# Nanobody swaps against UPF0102 protein C3V36_10040

The target is UPF0102 protein C3V36_10040 from Eubacteriales, possibly a single domain of it.

Target sequence: MTSKKAEQLKTAAAKGTEKTAETSVGKGRIYEKQAAAYIKALGYQIREQNFRCFYGEIDLIAQKEKDLFFIEVKGQKQDYQAEMKINHAKRQRILNASAEYLRRQNLWQDYTVHYDVVVITGSQIHYYSNAFEW

Starting nanobody, numbered sequentially along the chain: QVQLVETGGGLVQPGGSLRLSCTASGFISSSHIRTWYRQAPGKQRELVAVISGDGSYTNYTDSVRGRFTISRDNTKNMVYLQMNSLKPEDTAVYYCNVLGSRSWGQGTQVTVSS

Predicted starting complex, target first:
Amino acid sequence: MTSKKAEQLKTAAAKGTEKTAETSVGKGRIYEKQAAAYIKALGYQIREQNFRCFYGEIDLIAQKEKDLFFIEVKGQKQDYQAEMKINHAKRQRILNASAEYLRRQNLWQDYTVHYDVVVITGSQIHYYSNAFEW
Amino acid sequence: QVQLVETGGGLVQPGGSLRLSCTASGFISSSHIRTWYRQAPGKQRELVAVISGDGSYTNYTDSVRGRFTISRDNTKNMVYLQMNSLKPEDTAVYYCNVLGSRSWGQGTQVTVSS
């Protein structure tokens, strides 16, 4: 009745991208995880990450009471002050995506909305409120 | 604090048209997303239309799509709602606002009745 379990050979296929955290995709994922943890530590509820629609995309969507936060996450080299700015095209995509999100979620009523930027430089995190009105 | 004033409402028969206007008492950045809402008796205020700062994004609640058109003139800081093929269910007080604001004006009454 009892037989030894067959030894299972684990494949090494998952090691094909062991340095994914160093790629541009891997770095983006790391920054978003750091930003999400930071936002949670501020007492915000994360509603959604990486929201995408036809009109654009939003990295993080968070809420605190009747305030909704549409947050762009950026990794930045320390010598770029202009990196906290969001160019016109990106700003338009974020705005359009936020309007579509509010439509889908029926959240247009009684909320204050904010468009913020989180900039991550190494282990430092900087939060910029109302980044579209600079 | 900016106040938004709605005008252009009135009494109209089914199938008729009205054009609502939204004026501001102060500065509103041309980047702000502008909105129209409405509130019928006994119902919650609902979004009707939204337009992005440069006009490249617009959207409408399903019941008005194809009949209403939101537009803006940033040189005059004006927002408009053209309402065509009006139906009795469009009867409501209409409000304009900036997306995310919880401060409301008096609105303008639209009544669609035979």

All structures here, and every call on whether a swap helps, hurts or preserves binding, come from computation rather than measurement.

## Step 1: L99Y

The starting design is the first baseline. Its L99, in CDR3, packs against the target's L102 and W108, and this step swaps it for tyrosine.

Computed binding goes down, and the swap is dropped. The variant has no reliable pose, so its contacts are unknown. A larger ring with a polar hydroxyl may fit this hydrophobic spot less well than leucine does.

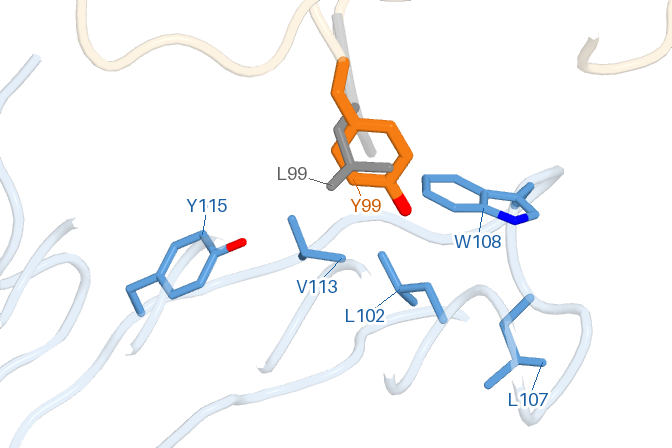
L99Y near the target's L102, W108 and V113, with the old side chain in gray, the new one in orange and target residues in blue. The close-ups each come from a single predicted structure, whose polar contacts are dashed; a bond that most other predictions lack is treated as absent in the text.

## Step 2: Y57R

Y57 in the binder's CDR2 lies against the target's Y55, N96, A99 and E100, and hydrogen-bonds to E100. Here it becomes arginine.

The variant is expected to be a much weaker binder, and Y57 stays. No dependable placement emerges. Arginine could in principle pair with the glutamate, but a flexible, charged chain is probably a poor substitute for the ring's flat packing surface.

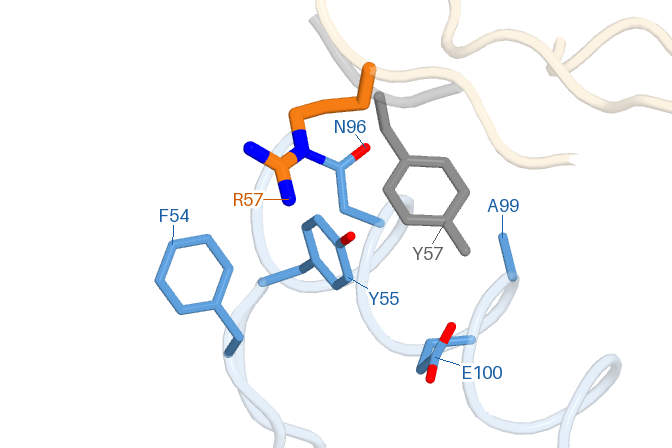
Y57R laid onto the baseline's pose, with the target's Y55, N96, A99 and E100.

## Step 3: R102D

The binder's R102, in CDR3, rests on the target's D110 and Y111 and hydrogen-bonds to T112. Aspartate takes its place.

Computed binding goes down sharply, so the baseline is unchanged. The model cannot place this variant with confidence. Aspartate is much shorter, cannot donate hydrogen bonds as arginine does, and would bring negative charge near the target's D110; any of these could contribute.

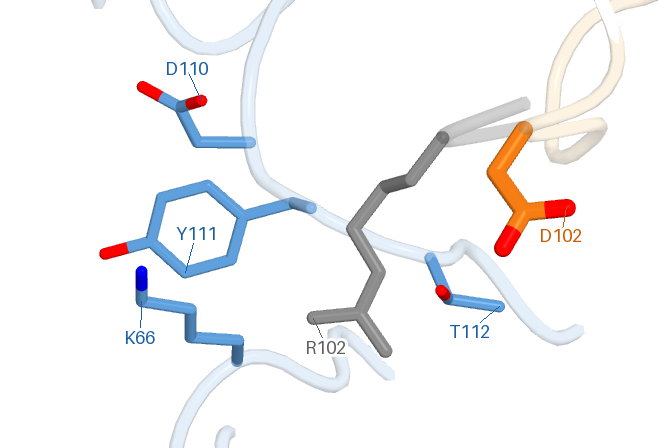
R102D beside the target's K66, D110, Y111 and T112.

## Step 4: Y57L

Leucine replaces the binder's Y57, whose ring covers the target's Y55, N96, A99 and E100 and which hydrogen-bonds to that glutamate.

A much weaker binder is expected, and the swap is set aside. The pose is uncertain. Leucine remains hydrophobic but has neither ring nor hydroxyl, which suggests that hydrophobicity alone is not enough here.

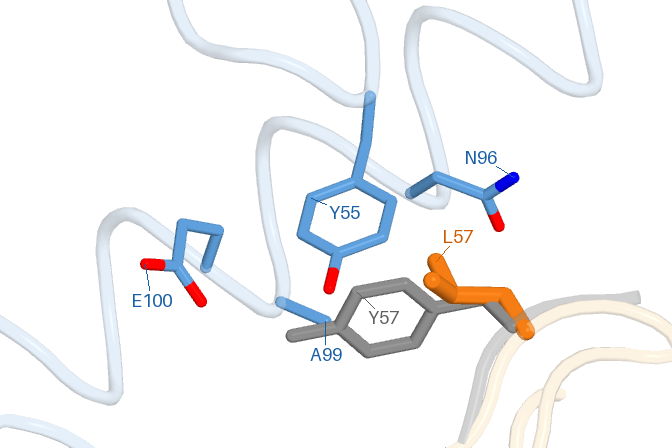
Y57L superposed on the baseline's pose, near the target's Y55, N96, A99 and E100.

## Step 5: D54M

D54 in the binder's CDR2 packs against Q92 on a target helix. This step makes it methionine.

Computed binding goes down, and aspartate is retained. There is no trustworthy pose to explain the loss. One possibility is that a short, polar residue suits the loop and the neighboring glutamine better than a long one does.

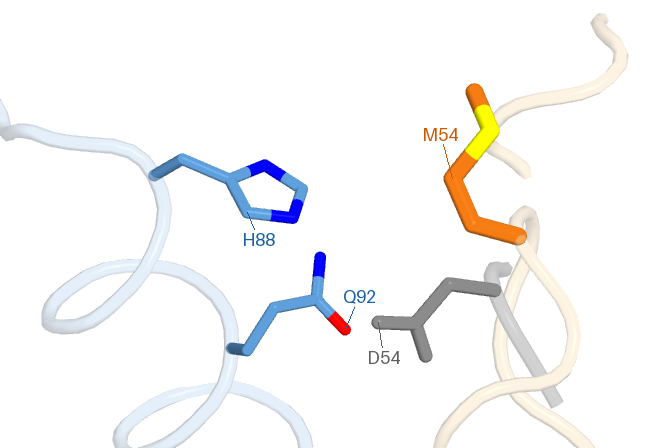
D54M next to the target's H88 and Q92.

## Step 6: S31I

The binder's S31, in CDR1, only grazes the target's L95. It is swapped for isoleucine.

This variant is expected to be a stronger binder and becomes the baseline. I31 packs against the target's H88, R91 and L95, while the binder's H32 gains a hydrogen bond to the backbone of target E133. The larger, nonpolar side chain probably fills space along the helix that serine leaves open. Even a charged residue such as R91 has a hydrocarbon stem to pack against.

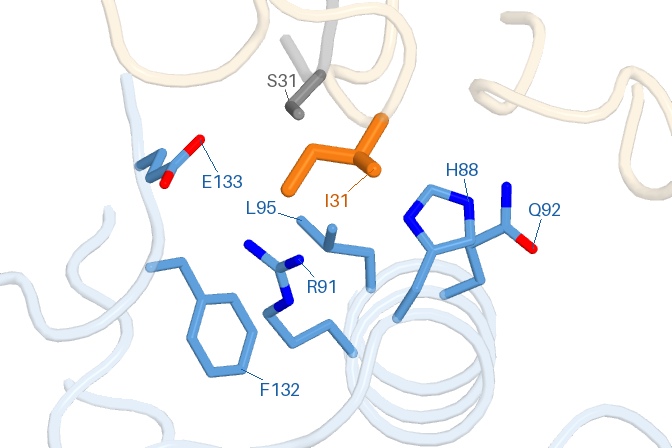
S31I among the target's H88, R91, Q92 and L95.

## Step 7: R102D

Aspartate is tried at binder position 102 again, now with I31 present. In this baseline, R102 hydrogen-bonds to the target's T112 and to the backbones of K66 and D110.

Once more, computed binding goes down steeply, and arginine stays. No credible pose results. Backbone carbonyls need a hydrogen-bond donor, so the likely problem is that aspartate offers neither the donor groups nor the reach.

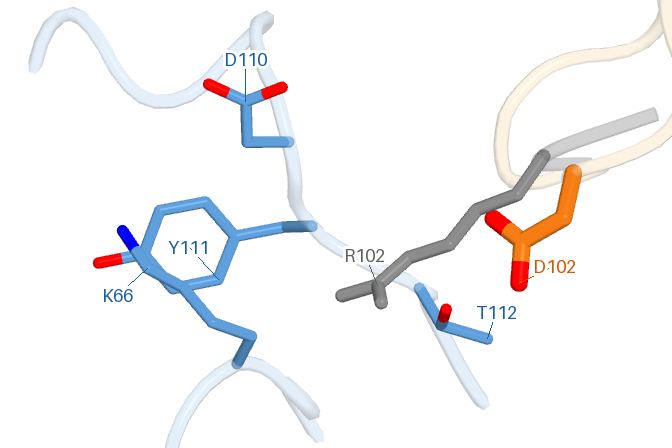
R102D overlaid on the baseline's pose, with the target's K66, D110, Y111 and T112.

## Step 8: H32Q

H32 in the binder's CDR1 hydrogen-bonds to the backbone of the target's E133 and leans on W134. It changes to glutamine.

Computed binding stays about level, and the baseline keeps histidine. Q32 still packs on W134 but lacks the hydrogen bond, while the binder's S29 and I31 also come to touch W134. The added packing may offset the lost bond, or that bond may contribute little.

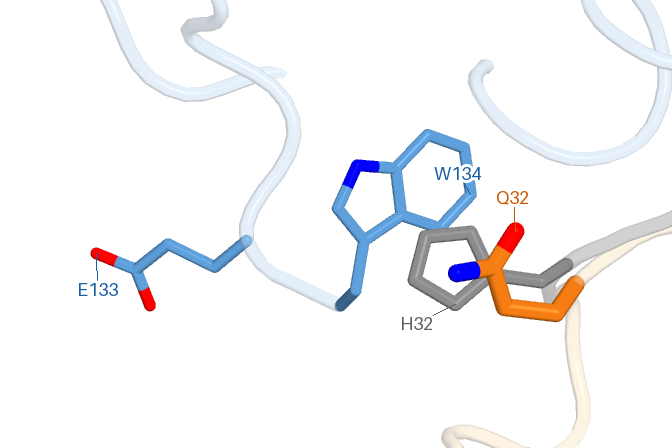
H32Q by the target's E133 and W134.

## Step 9: Y57S

The binder's Y57 now packs on the target's Y55, A99 and E100, with its hydrogen bond to E100 intact. Serine is swapped in.

The result is expected to be a far weaker binder and is discarded. Its position on the target is unresolved. Serine has a hydroxyl, but presumably holds it too close to the backbone to stand in for tyrosine's, and it offers little packing surface.

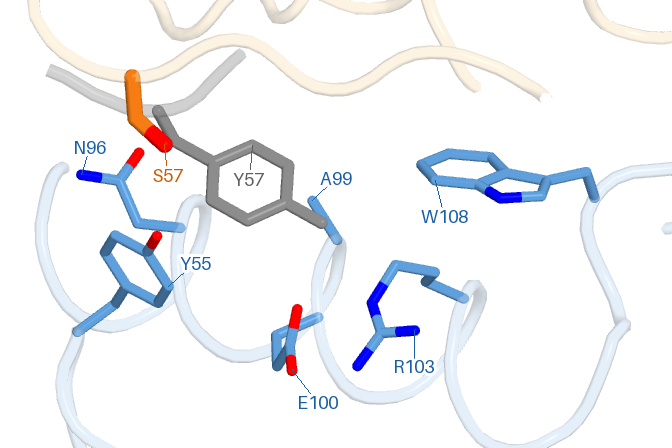
Y57S placed on the baseline's pose, near the target's Y55, A99 and E100.

## Step 10: Y57I

Isoleucine goes in for the same Y57, which bridges the target's Y55 and A99 and hydrogen-bonds to E100.

Computed binding goes down, though less severely than with the earlier swaps here, and tyrosine remains. I57 packs on the target's Y55, N96 and A99 but misses E100. Elsewhere, the binder's Y37 and R45 lose their hydrogen bonds to target W108 and Q109, respectively, and binder D54 leaves target Q92. The backbone of binder L47 bonds to Q109 instead.

Tyrosine's combination of ring and distant hydroxyl may help seat the whole nanobody. The contacts do not explain why isoleucine fares better than leucine.

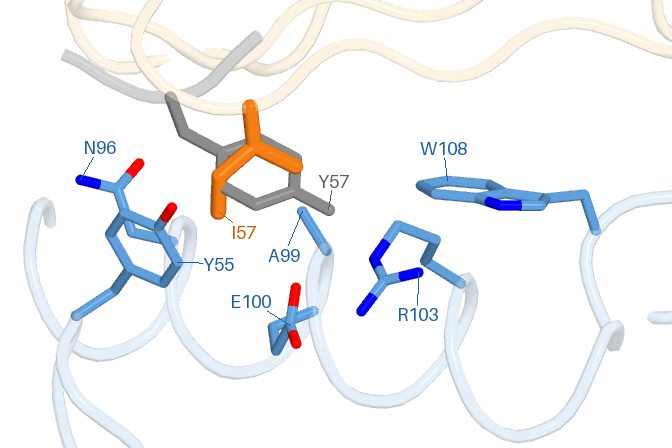
Y57I with the target's Y55, N96, A99 and E100.

## Step 11: N59H

N59 in the binder's CDR2 packs against R103 on a target helix. It becomes histidine.

Computed binding goes up markedly, and N59H joins S31I in the baseline. H59 keeps the contact with R103 and also reaches the target's W108. A flat imidazole ring can pack well against both arginine and tryptophan while remaining polar, which plausibly accounts for the gain.

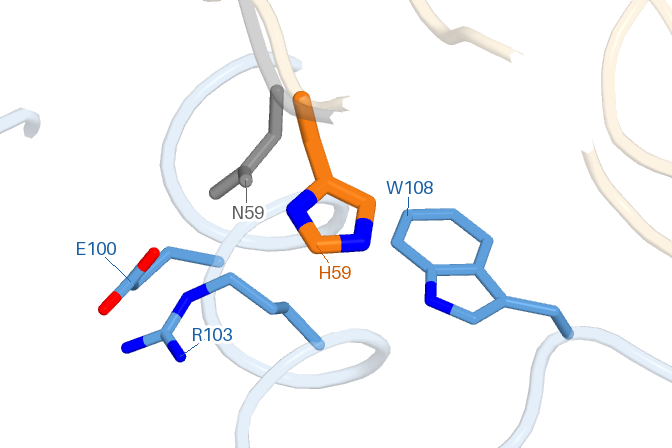
N59H near the target's E100, R103 and W108.

## Step 12: D54R + G100K

Two binder residues change together. D54 packs on the target's Q92, and G100 in CDR3 makes only glancing contact with Y111, T112 and V113.

The pair is expected to make a much weaker binder, and neither swap is kept. R54 hydrogen-bonds to the target's Q92 through backbone, and K100 forms a salt bridge with target E133. The binder's L99 gains a backbone hydrogen bond with target V113, and binder Y57 touches target N96. In CDR1, however, I31 loses the target's R91 and Q92, and I33 moves from the target's L95 to A99.

The new polar contacts may not make up for the disturbed CDR1 packing. Neither swap is tested alone, so the loss cannot be assigned to one.

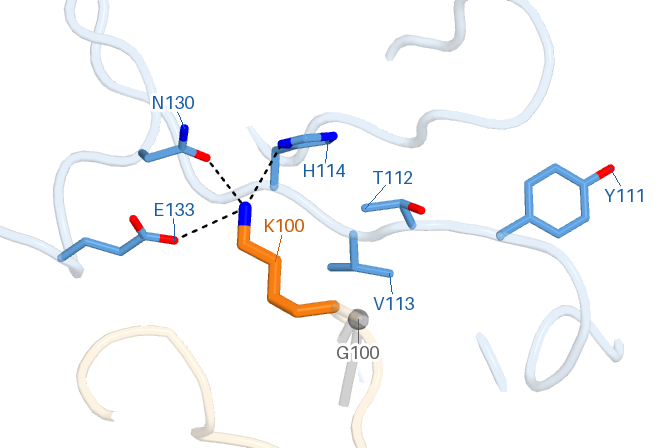
G100K with the target's Y111, T112, V113 and E133.

## Step 13: L99E

Glutamate replaces the binder's L99, which sits against the target's L102 and W108.

Computed binding goes down a long way, and leucine stays. E99 touches the target's V113 instead of those residues. CDR1 shifts too: I31 trades the target's R91 and Q92 for Y115, and I33 trades L95 for A99 and W108. Burying a charge among hydrophobic side chains is probably costly. Together with L99Y, this suggests a preference for a nonpolar residue of about leucine's size.

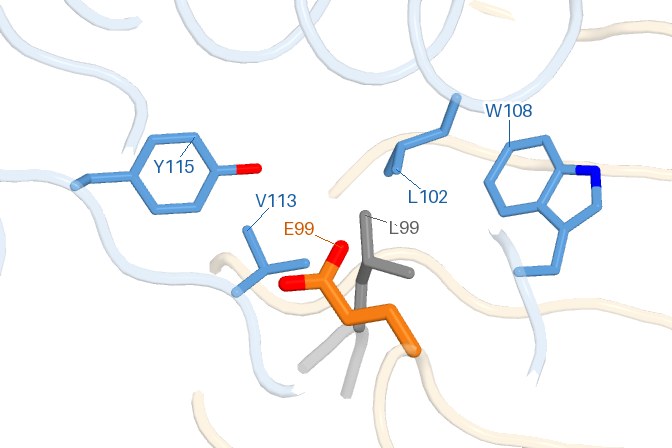
L99E near the target's L102, W108, V113 and Y115.

## Step 14: V50T

V50 in the binder's CDR2 packs on the target's W108. Threonine keeps nearly the same shape but has a hydroxyl in place of a methyl group.

The variant is expected to be a far weaker binder, so valine is retained. T50 still touches W108, while the binder's R102 loses its hydrogen bond to target T112. A hydroxyl may be costly to bury against the tryptophan, although the small change in contacts does not fully explain so large a drop.

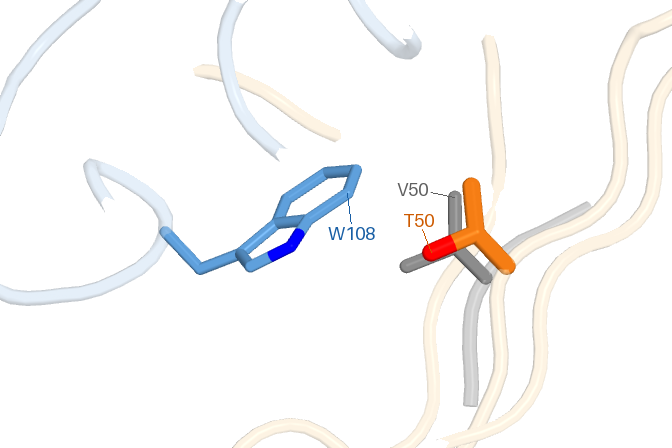
V50T against the target's W108.

## Step 15: H32Q + Y57S

This step combines two earlier swaps. In the current baseline, the binder's H32 packs on target E133. Its Y57 packs on the target's Y55, A99 and E100, and hydrogen-bonds to E100 and the backbone of A99.

Computed binding goes down heavily, and both swaps are dropped. No pose is reliable. On the previous baseline H32Q alone was roughly neutral and Y57S alone was very damaging, so losing the tyrosine is the likelier cause.

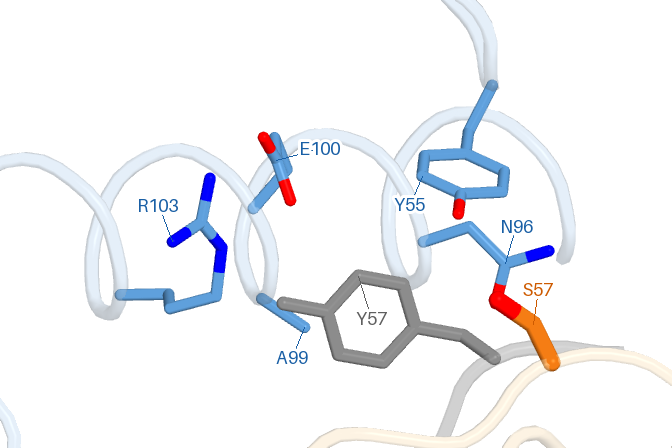
Y57S with the target's Y55, N96, A99 and E100.

## Step 16: S56L + T58I

These swaps flank Y57 in the binder's CDR2. S56 hydrogen-bonds to the target's N96, while T58 has no consistent contact with the target.

A stronger binder is expected, and both swaps enter the baseline. L56 only brushes the target's Y55 and N96, and I58 still makes no lasting contact. The binder's D54 now hydrogen-bonds to N96. The swaps may help indirectly by adjusting the loop, but the contacts give no clear explanation, and neither swap can be credited alone.

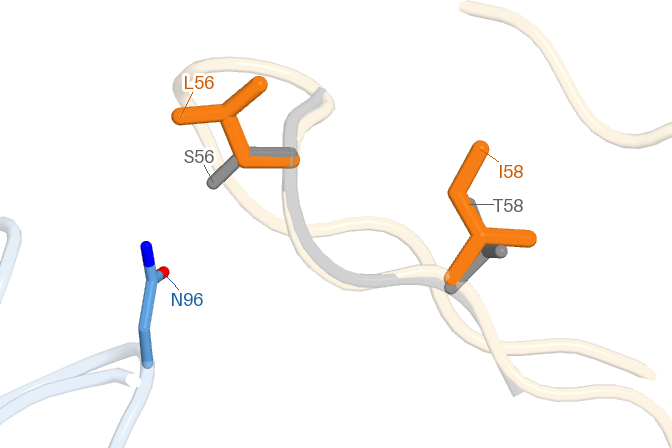
S56L + T58I, with the target's N96.

## The resulting design: S31I + S56L + T58I + N59H

The best design overall carries these four swaps. It is expected to be a much stronger binder than the starting nanobody, and its interface is predicted with confidence.

Final sequence: QVQLVETGGGLVQPGGSLRLSCTASGFISSIHIRTWYRQAPGKQRELVAVISGDGLYIHYTDSVRGRFTISRDNTKNMVYLQMNSLKPEDTAVYYCNVLGSRSWGQGTQVTVSS

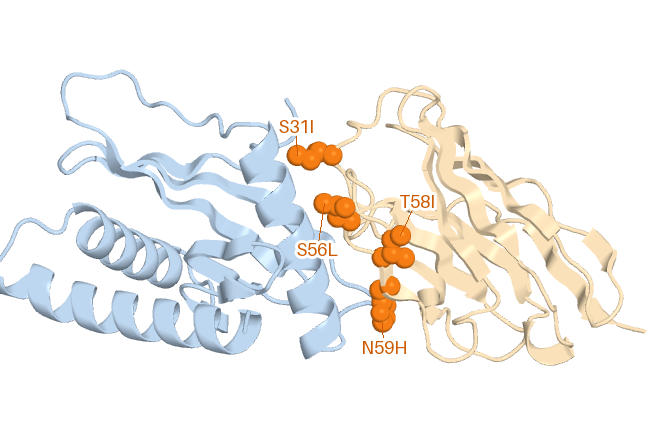
The whole final complex, with the target in pale blue, the binder in pale orange and the side chains that differ from the start as orange spheres.

## What the predictions favor

Around the target's W108, the predictions favor close, largely nonpolar packing. The binder's L47, V50 and L99 supply it, and H59 adds a ring that also contacts target R103. In the framework, Y37 and R45 hydrogen-bond to the target's W108 and Q109 through backbone atoms, though neither is varied here.

Along the target's helical surface, the favored residues are isoleucine at binder position 31, against H88, R91 and Q92, and tyrosine at 57, which covers the target's Y55, N96, A99 and E100 and bonds to E100. The binder's I33 packs on target L95, and its short, polar S52 and D54 bond to target N96. L56 and I58 are favored as a pair.

At the target's strand, the predictions favor arginine at binder position 102, a long donor that reaches D110 and T112. The binder's G100 pairs with target V113 backbone to backbone. Position 32 appears more tolerant, accepting histidine or glutamine.

The swaps to avoid are any of the tested replacements for Y57, aspartate at 102, threonine at 50, tyrosine or glutamate at 99, methionine at 54, and D54R + G100K. That pair shows that even a new salt bridge can accompany weaker computed binding when existing packing is lost.